Designing a nanobody against a FlgN family protein

An acidic protein surface is comfortable in water, and a binder that covers it must replace the interactions that water provides. This site on a FlgN family protein from Caldicellulosiruptor poses that problem across helices lined with glutamates, alongside serines, a lysine and some hydrophobic side chains.

Target sequence: MYEKLINLLEKKEELVDKFLELTNLQQEYILNDNFDELSEIVDKKAKLIERINILDDEFIKEFEGIKKAKNIKSFDEITDIDKETGILLKSLTSSIMEKLKVIKDIDEKNNILIRAKFDEVKRTIKTLRYKKEAIKDYTSYKQMDYHSGFDRKE

Starting nanobody sequence: DVQLVESGGGLVQPGGSLRLSCAASGFTFSIYRMGWFRQAPGKEREFIGSIYRSSGSTFYAVSEKGRFTISRDNSKNTLYLQMNSLRPEDTAVYYCAADPNFGPSSSPDYWGQGTLVTVSS

A model of the two together, with the target as the first chain:
């Protein structure tokens, strides 16, 4: 009776493990300035979310069927589940939730890291623009005030 | 009584192969995810990989380079680690572990005693 729920949760666990792996790899790429491959990681993570959502919908449908067949309102009212099956359902659910929390934490750090890298690039571009404008101003001033050798206002 | 007993360790030359076995008893093997760890001298215990209960899918550590293969036989309550192209840096005590899920913030429920693998010329 509960075997389909376990199979759905195990499939979800496999997808969540892949998602966590990609999330860690994303952090590695950000830290090593390997930005060319980040788009592919984002696409792969999006596809995993779609597959997880399908599994979640199927789980909800299956669980609603069990609740209706047993005339219960919640999982806590189940009394005919063997000990090992109950332990497995509970531990799969808890592990998936723990992994999703770890993923969220790493994603938050990744967002901070990528913004810091982007801000660093912006500062570098701004500095180069100032140097380019300073050179341009000096060249213009030199043509206008070549007898005195003094810089005019730029 | 839960027991995990590793075997198949020993001395092997670089480039050689070994197959480790882990015999499990005292729990329902088919509902546990199984995994391999190793601990080299002076290092922390390192995750190698795990195998899912029924699908037979495997999950390897990112550092794993494809030289190791994990398999299981639920009819014999046995976990396997096939190690190929062995290198001196693979020298370690290898541990079998059982856990429902191998969560990121908890250690496995059960551990074996370990089997020593030495890769030396």
């Amino acid at each position: 009776m509960y075997e389909k729920l376990i199979n759905l949760l195990e499939k979800k666990e496999e997808l969540v493990d892949k998602f966590l792996e990609l999330t860690n790899l994303q952090q590695e790429y950000i830290l090593n300035d390997n930005f060319d491959e980040l788009s592919e990681i984002v696409d792969k993570k999006a596809k995993l979310i779609e597959r997880i959502n399908i599994l979640d919908d199927e789980f909800i449908k299956e669980f609603e069927g069990i609740k209706k067949a047993k005339n219960i309102k919640s999982f806590d009212e189940i009394t005919d589940i063997d000990k090992e099956t109950g332990i497995l359902l509970k531990s799969l659910t808890s592990s998936i939730m723990e992994k999703l929390k770890v993923i969220k934490d790493i994603d938050e750090k990744n967002n901070i890291l990528i913004r810091a890298k982007f801000d660093e690039v912006k500062r570098t571009i701004k500095t180069l623009r100032y140097k380019k404008e300073a050179i341009k101003d000096y060249t213009s001033y030199k043509q206008m005030d070549y007898h005195s050798g003094f810089d005019r206002k730029e | 009584d839960v027991q995990l007993v590793e075997s198949g360790g020993g001395l092997v030359q670089p480039g050689g192969s070994l197959r480790l076995s882990c015999a499990a008893s005292g729990f329902t093997f088919s509902i546990y995810r199984m995994g391999w760890f190793r601990q080299a001298p002076g290092k922390e215990r390192e995750f190698i990989g795990s195998i899912y209960r029924s699908s037979g899918s495997t999950f390897y550590a990112v550092s794993e380079k494809g030289r190791f293969t994990i398999s299981r036989d639920n009819s014999k309550n046995t976990l396997y680690l096939q190690m190929n192209s062995l290198r001196p840096e693979d020298t370690a005590v290898y541990y079998c572990a059982a856990d429902p899920n191998f969560g990121p913030s908890s250690s496995p429920d059960y551990w074996g005693q370990g089997t020593l693998v030495t890769v030396s010329s």

All structures and binding effects here are model predictions, and experiments might show otherwise. Each mutant is made from the baseline, the best design so far, and its changes are kept only if it ranks higher. Numbering is sequential along each chain, and residues belong to the nanobody unless marked as the target's.

(1) Q: How does changing N to L at position 101 affect the bound state? A: It is predicted to be greatly destabilised. In the baseline, N101 in CDR3 rests against target S91 and S95, hydrogen bonding to the side chain and backbone of the former. The mutant cannot be placed reliably, but leucine's lack of a polar group is a plausible cause.

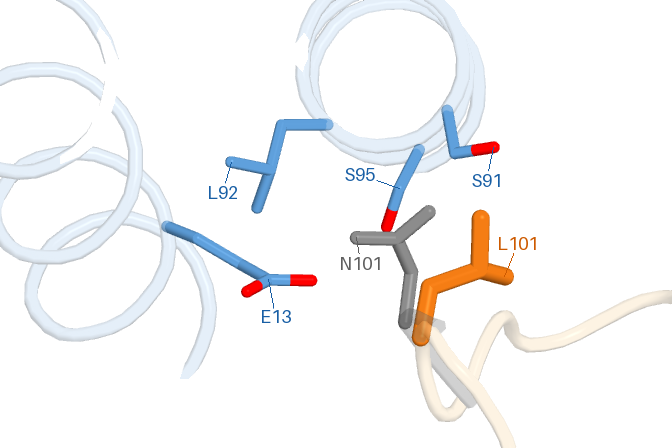
N to L at position 101, with the old side chain gray, the new one orange, and target E13, S91, L92 and S95 blue. Throughout, dashed lines are the polar contacts of just the one model drawn; the text follows the consensus of the predictions, so the two can differ.

(2) Q: Do Y to R at position 52 and S to P at position 105 leave the nanobody a better or worse binder than the baseline? A: Far worse, as modelled. Y52 in CDR2 lies against target E10, E13 and E14 and hydrogen bonds to target D17. S105 in CDR3 bonds to target E98 through both side chain and backbone, which proline cannot reproduce. No dependable pose emerges, and either change could be responsible.

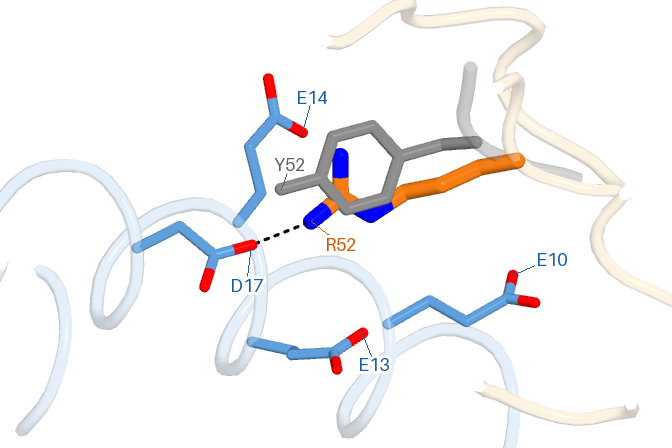
Y to R at position 52, with target E10, E13, E14 and D17.

(3) Q: With Y to R at position 52 and N to D at position 101, is binding tightened or loosened? A: Much loosened, by the look of the prediction. Aspartate keeps the shape of N101 but cannot donate a side-chain hydrogen bond to target S91, while arginine removes the ring lying on the acidic helix. Both may hurt, though the mutant's placement is too uncertain to tell.

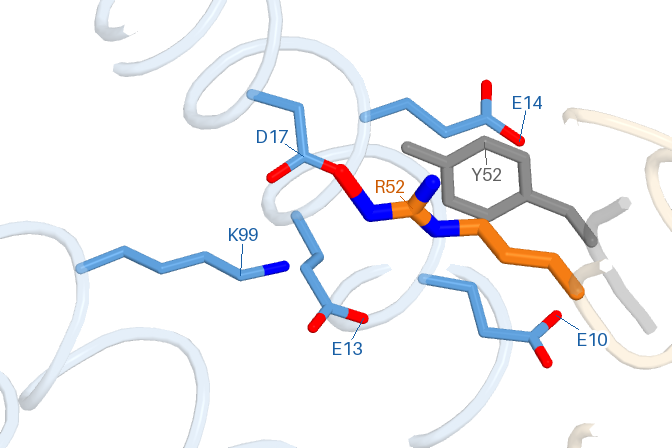
Y to R at position 52, with target E13, E14, D17 and K99.

(4) Q: Is a mutant with Y to R at position 52 and R to W at position 53 likely to gain or lose affinity? A: It is expected to lose a great deal. R53 in CDR2 forms salt bridges with target E10 and E13 and touches target L88 and L92. The changes move the positive charge back one position and the ring forward, leaving no trustworthy pose. Where each group sits appears to matter.

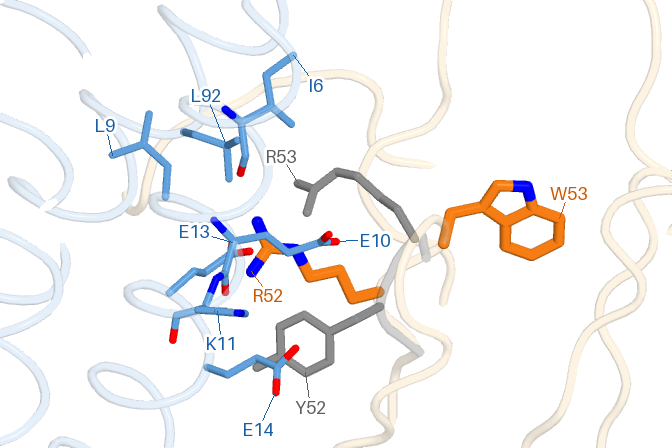
Y to R at position 52 and R to W at position 53, laid onto the earlier pose, with target E10, E13, E14 and L92.

(5) Q: Are S to R at position 54 and G to L at position 103 likely to reinforce the interaction? A: Yes, strongly, in the prediction. Where S54 in CDR2 hydrogen bonds to target E10, arginine forms salt bridges with target E3 and E10 and a hydrogen bond with target N7. In CDR3, leucine settles against target S95 and E98, which glycine only grazes. Charge pairing, added packing or both seem to outweigh losing the R53 bridge to target E10 and the P104 contact with target E98. This mutant becomes the baseline.

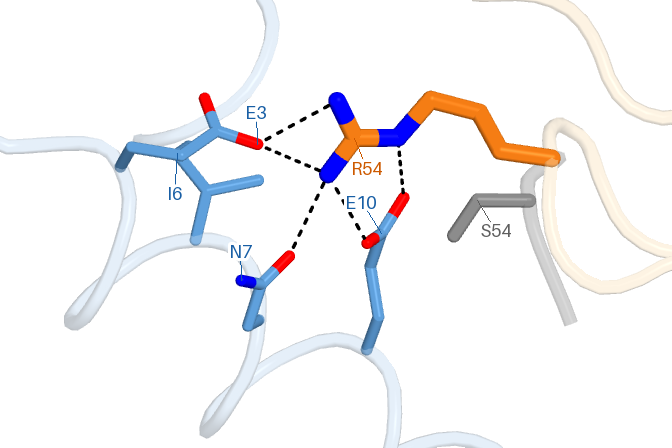
S to R at position 54, with target E3, I6, N7 and E10.

(6) Q: What do Y to K at position 52 and S to Y at position 55 do to the bound state? A: They sharply destabilise it in the model. Baseline Y52 hydrogen bonds to target D17, and S55 in CDR2 to target E14. Lysine removes a ring and tyrosine may crowd the serine's spot, but without a reliable pose these explanations remain guesses.

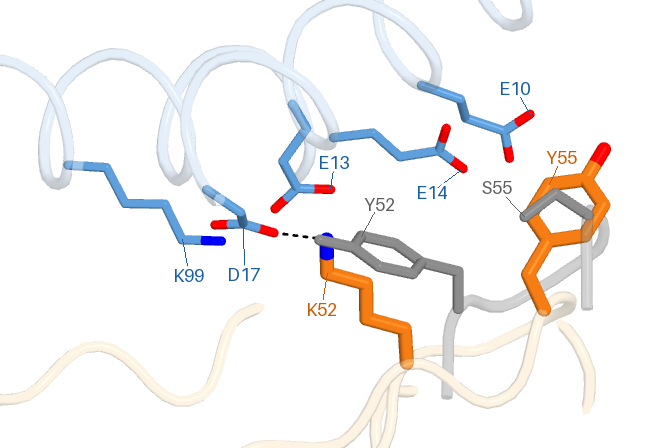
Y to K at position 52 and S to Y at position 55, with target E13, E14 and D17.

(7) Q: With N to L at position 101, does the nanobody hold the target more or less firmly than the current baseline does? A: Less firmly, by prediction. Leucine still touches target S95, but the hydrogen bonds to target S91 and K99 disappear. R53, F59 and L103 also lose some packing, although R54 gains some. This again suggests that the serine-lined patch suits a polar partner.

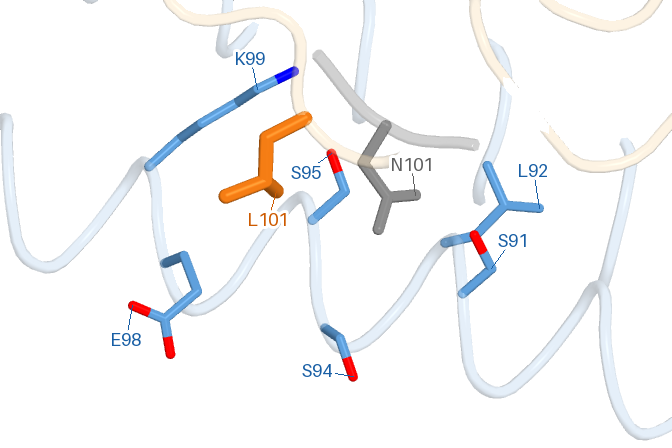
N to L at position 101, with target S91, S95 and K99.

(8) Q: Do R to N at position 54 and F to Y at position 59 tighten or loosen binding? A: They loosen it greatly, as computed. Asparagine cannot keep arginine's salt bridges to target E3 and E10. Tyrosine adds a hydroxyl to the CDR2 ring that lies on target D17 and E21. Lost charge is a reasonable suspect, but the pose is uncertain and neither change is tested alone.

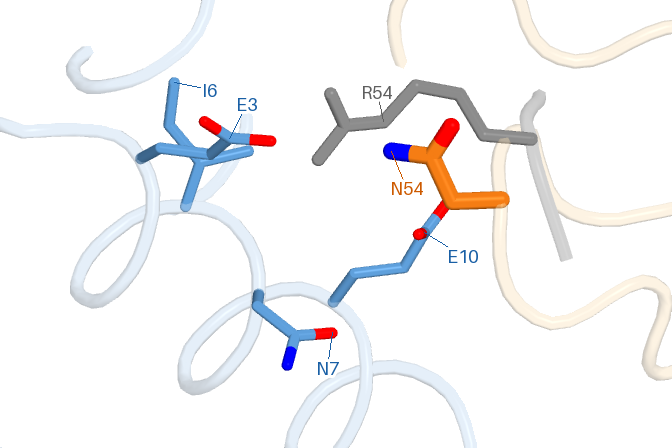
R to N at position 54, with target E3, I6, N7 and E10.

(9) Q: Should affinity rise or fall with Y to R at position 52 and N to L at position 101? A: It is predicted to fall steeply. The changes replace the side chains that hydrogen bond to target D17 and S91, and no convincing complex results. The leucine is already unfavorable alone, and arginine appears to add to the damage.

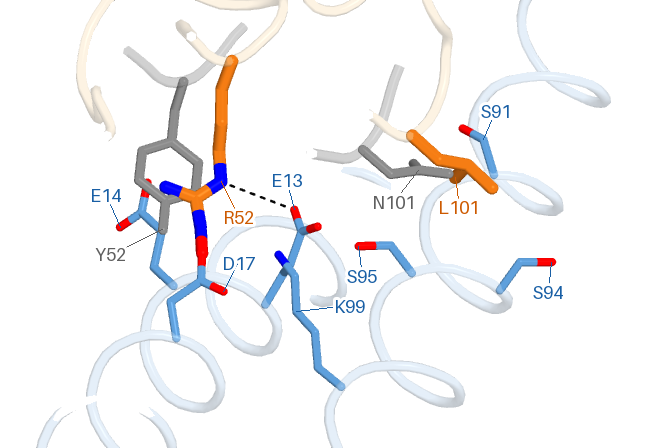
Y to R at position 52 and N to L at position 101, with target E14, D17, S91 and S95.

(10) Q: Is the interaction reinforced by Y to N at position 52 and P to T at position 100? A: No, it is expected to be badly undermined. Asparagine scarcely reaches the tyrosine's partners, target E13, E14 and D17. T100 in CDR3 gains a backbone hydrogen bond to target S91, but L103, P104 and S105 give up contacts. The new bond apparently cannot offset losses across both loops.

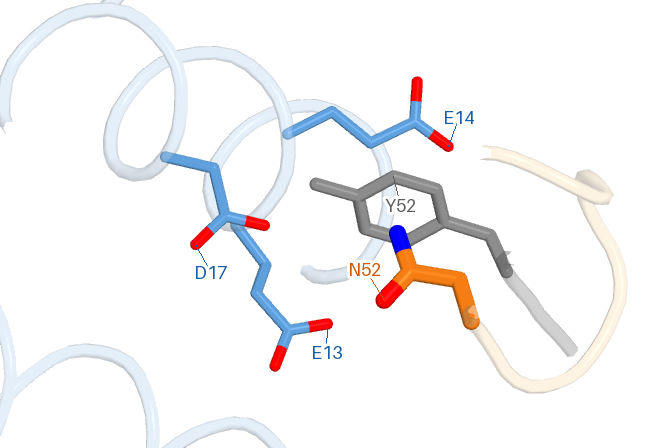
Y to N at position 52, with target E13, E14 and D17.

(11) Q: How would you characterise the effect of P to S at position 100 on the bound state? A: The modelled bound state is stabilised. Both residues only brush the target, around its S91, so direct contacts do not explain the gain. Removing proline may let the loop settle differently. Elsewhere, S30 replaces T28 in bonding to target E84, R54 gains packing with target E10 and L88, R53 leaves that leucine, and N101 loses its bond to target S91. The serine joins the baseline.

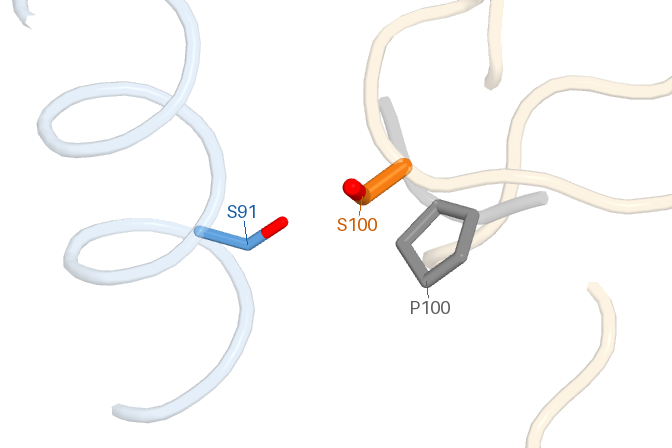
P to S at position 100, with target S91.

(12) Q: Does Y to F at position 52 leave the nanobody a better or worse binder? A: Far worse, the model predicts. Phenylalanine keeps the ring and lacks only the hydroxyl, yet the mutant has no reliable placement. This isolated change suggests that the tyrosine's hydrogen bond to target D17 is central.

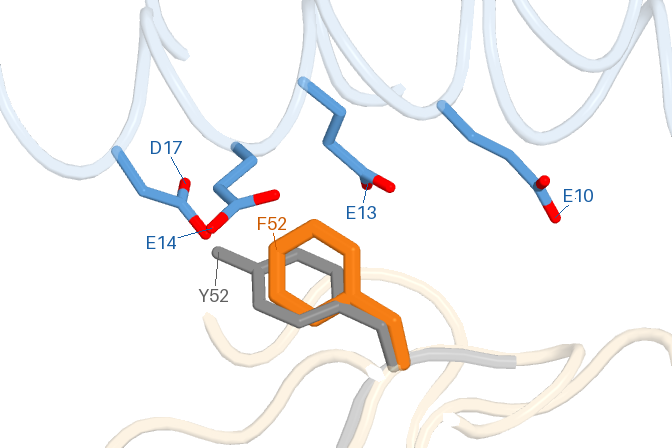
Y to F at position 52, with target E10, E13, E14 and D17.

(13) Q: With N to L at position 101 and P to F at position 104, is binding tightened or loosened? A: Considerably loosened, going by the prediction. N101 now hydrogen bonds to target E98, whereas leucine merely leans on it. In CDR3, P104 skims target L20, and phenylalanine finds no lasting partner. The lost polar bond fits the earlier leucine results, though the added ring may also cost something.

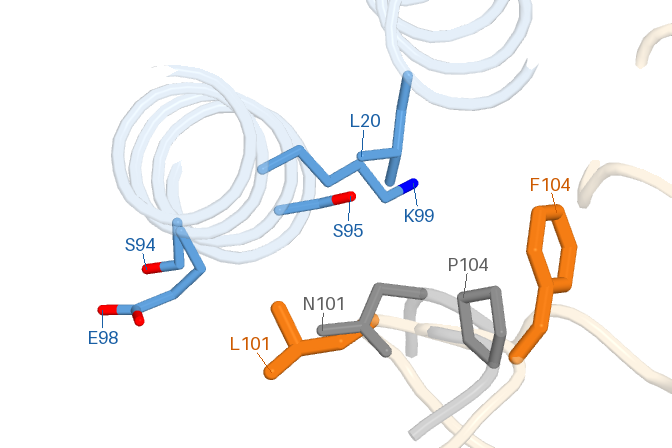
N to L at position 101 and P to F at position 104, with target L20, S95, E98 and K99.

(14) Q: Is affinity likely gained or lost with Y to G at position 52 and F to W at position 59? A: A large loss is predicted. Glycine keeps none of the tyrosine's steady contacts. Tryptophan lies against target E14 and D17 instead of target E21, and R53 gains a hydrogen bond to target S91. Neither addition seems able to replace the tyrosine.

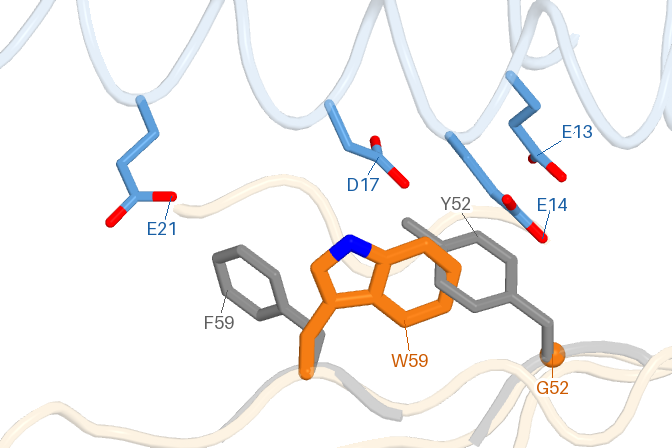
Y to G at position 52 and F to W at position 59, with target E13, E14, D17 and E21.

(15) Q: Do I to R at position 31 and R to L at position 54 reinforce the interaction? A: No, they severely weaken it in the model. In CDR1, arginine keeps isoleucine's contact with target I87 but loses target L88. L54 offers only a backbone hydrogen bond to target E10, although R53 regains its salt bridge there. Charge beside a hydrophobic patch and hydrocarbon beside acids could both be mismatches.

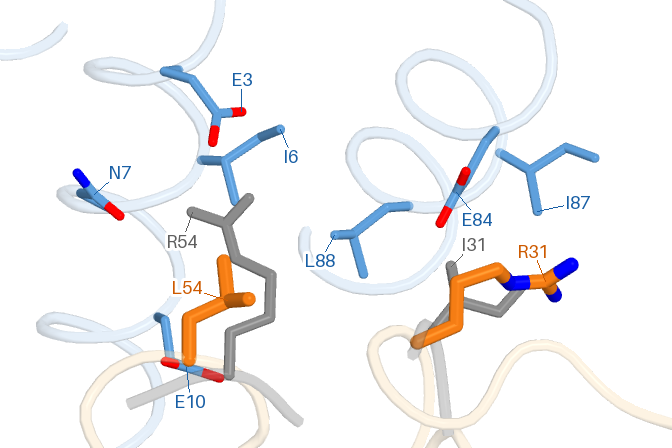
I to R at position 31 and R to L at position 54, with target E3, E10, I87 and L88.

(16) Q: What is the impact of S to F at position 57 on the bound state? A: It is heavily destabilised, as computed. S57 in CDR2 hydrogen bonds to target E14, while phenylalanine only presses against it. Covering a carboxylate while removing its polar partner is probably costly.

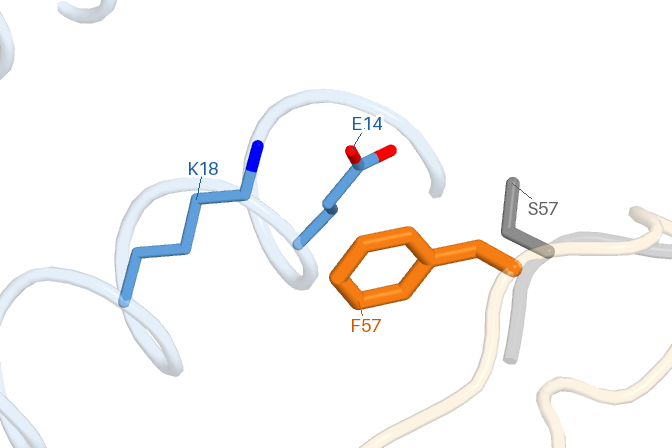
S to F at position 57, with target E14 and K18.

(17) Q: Is binding better or worse with S to T at position 30 and R to T at position 53? A: Worse, according to the prediction. S30 in CDR1 bonds to target E84, and R53 pairs with target E13 and touches target L92. Neither threonine holds a steady contact. The nanobody shifts, bringing T28 and I31 onto target E84 but costing Y52 its packing and R33 its bridge to target D17. R53 may help position its neighbours, though its role is not isolated.

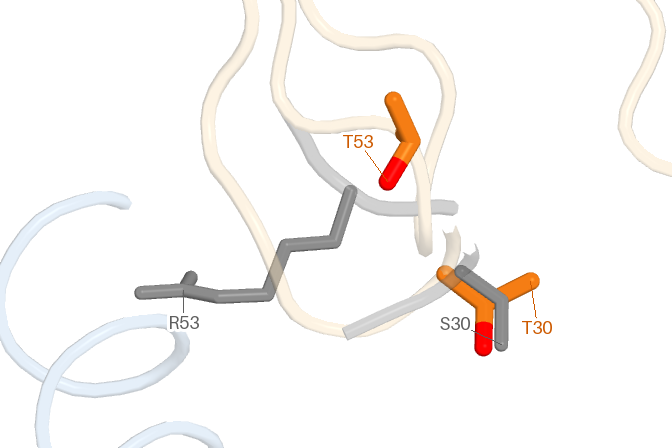
S to T at position 30 and R to T at position 53, with the old binder laid onto the new pose and no target residue near enough to draw.

(18) Q: Would I to V at position 31 and S to N at position 100 raise or lower affinity? A: They are expected to raise it. Valine preserves the packing with target I87 and L88. Asparagine rests on target S91 and hydrogen bonds to its backbone, where serine hardly makes contact. R54 loses packing with target E10, and N101 its backbone bond to target K99. The longer polar side chain plausibly helps, but valine may contribute too. Both changes are kept.

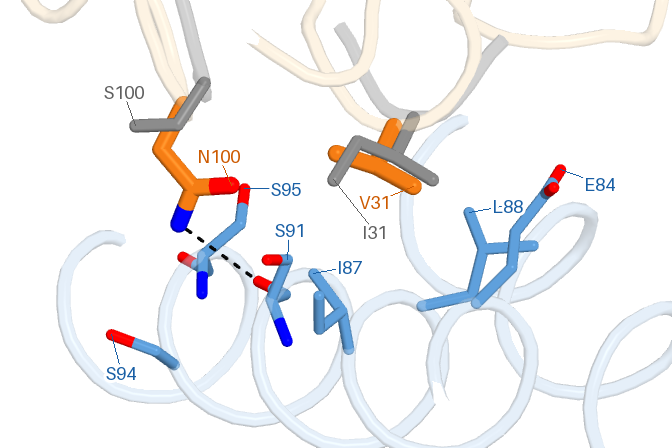
I to V at position 31 and S to N at position 100, with target I87, L88 and S91.

Mutant 18 is the best design overall, ranking far above the start with a confidently predicted interface. It carries I to V at position 31, S to R at position 54, P to N at position 100 and G to L at position 103.

Final sequence: DVQLVESGGGLVQPGGSLRLSCAASGFTFSVYRMGWFRQAPGKEREFIGSIYRRSGSTFYAVSEKGRFTISRDNSKNTLYLQMNSLRPEDTAVYYCAADNNFLPSSSPDYWGQGTLVTVSS

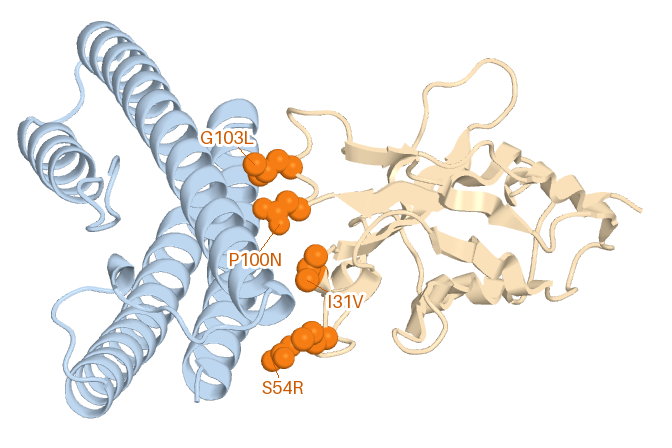
The final complex, with the target pale blue, the binder pale orange and side chains that differ from the start as orange spheres.

Along the target's acidic helix, the predictions favor well-placed positive charges and hydroxyls. Arginines at binder positions 33, 53 and 54 pair with target E3, E10, E13 and D17. Tyrosine at 52 supplies both packing and a bond to target D17, small serines at 55 and 57 meet target E14, and F59 rests on target E21.

Across the rest of the site, the favored design has serine at 30 for target E84, a branched hydrophobic residue at 31 for target I87 and L88, and asparagines at 100 and 101 for target S91, S95 and E98. Leucine at 103 lies against target E98, K99 and V102.

The clearest things to avoid are removing the hydroxyl at 52, placing a bulky ring at 57 and putting leucine at 101. Paired changes also argue against giving up the arginines at 53 and 54, or adding positive charge simply because the target is acidic: every mutant with arginine or lysine at 52 is predicted to bind far worse.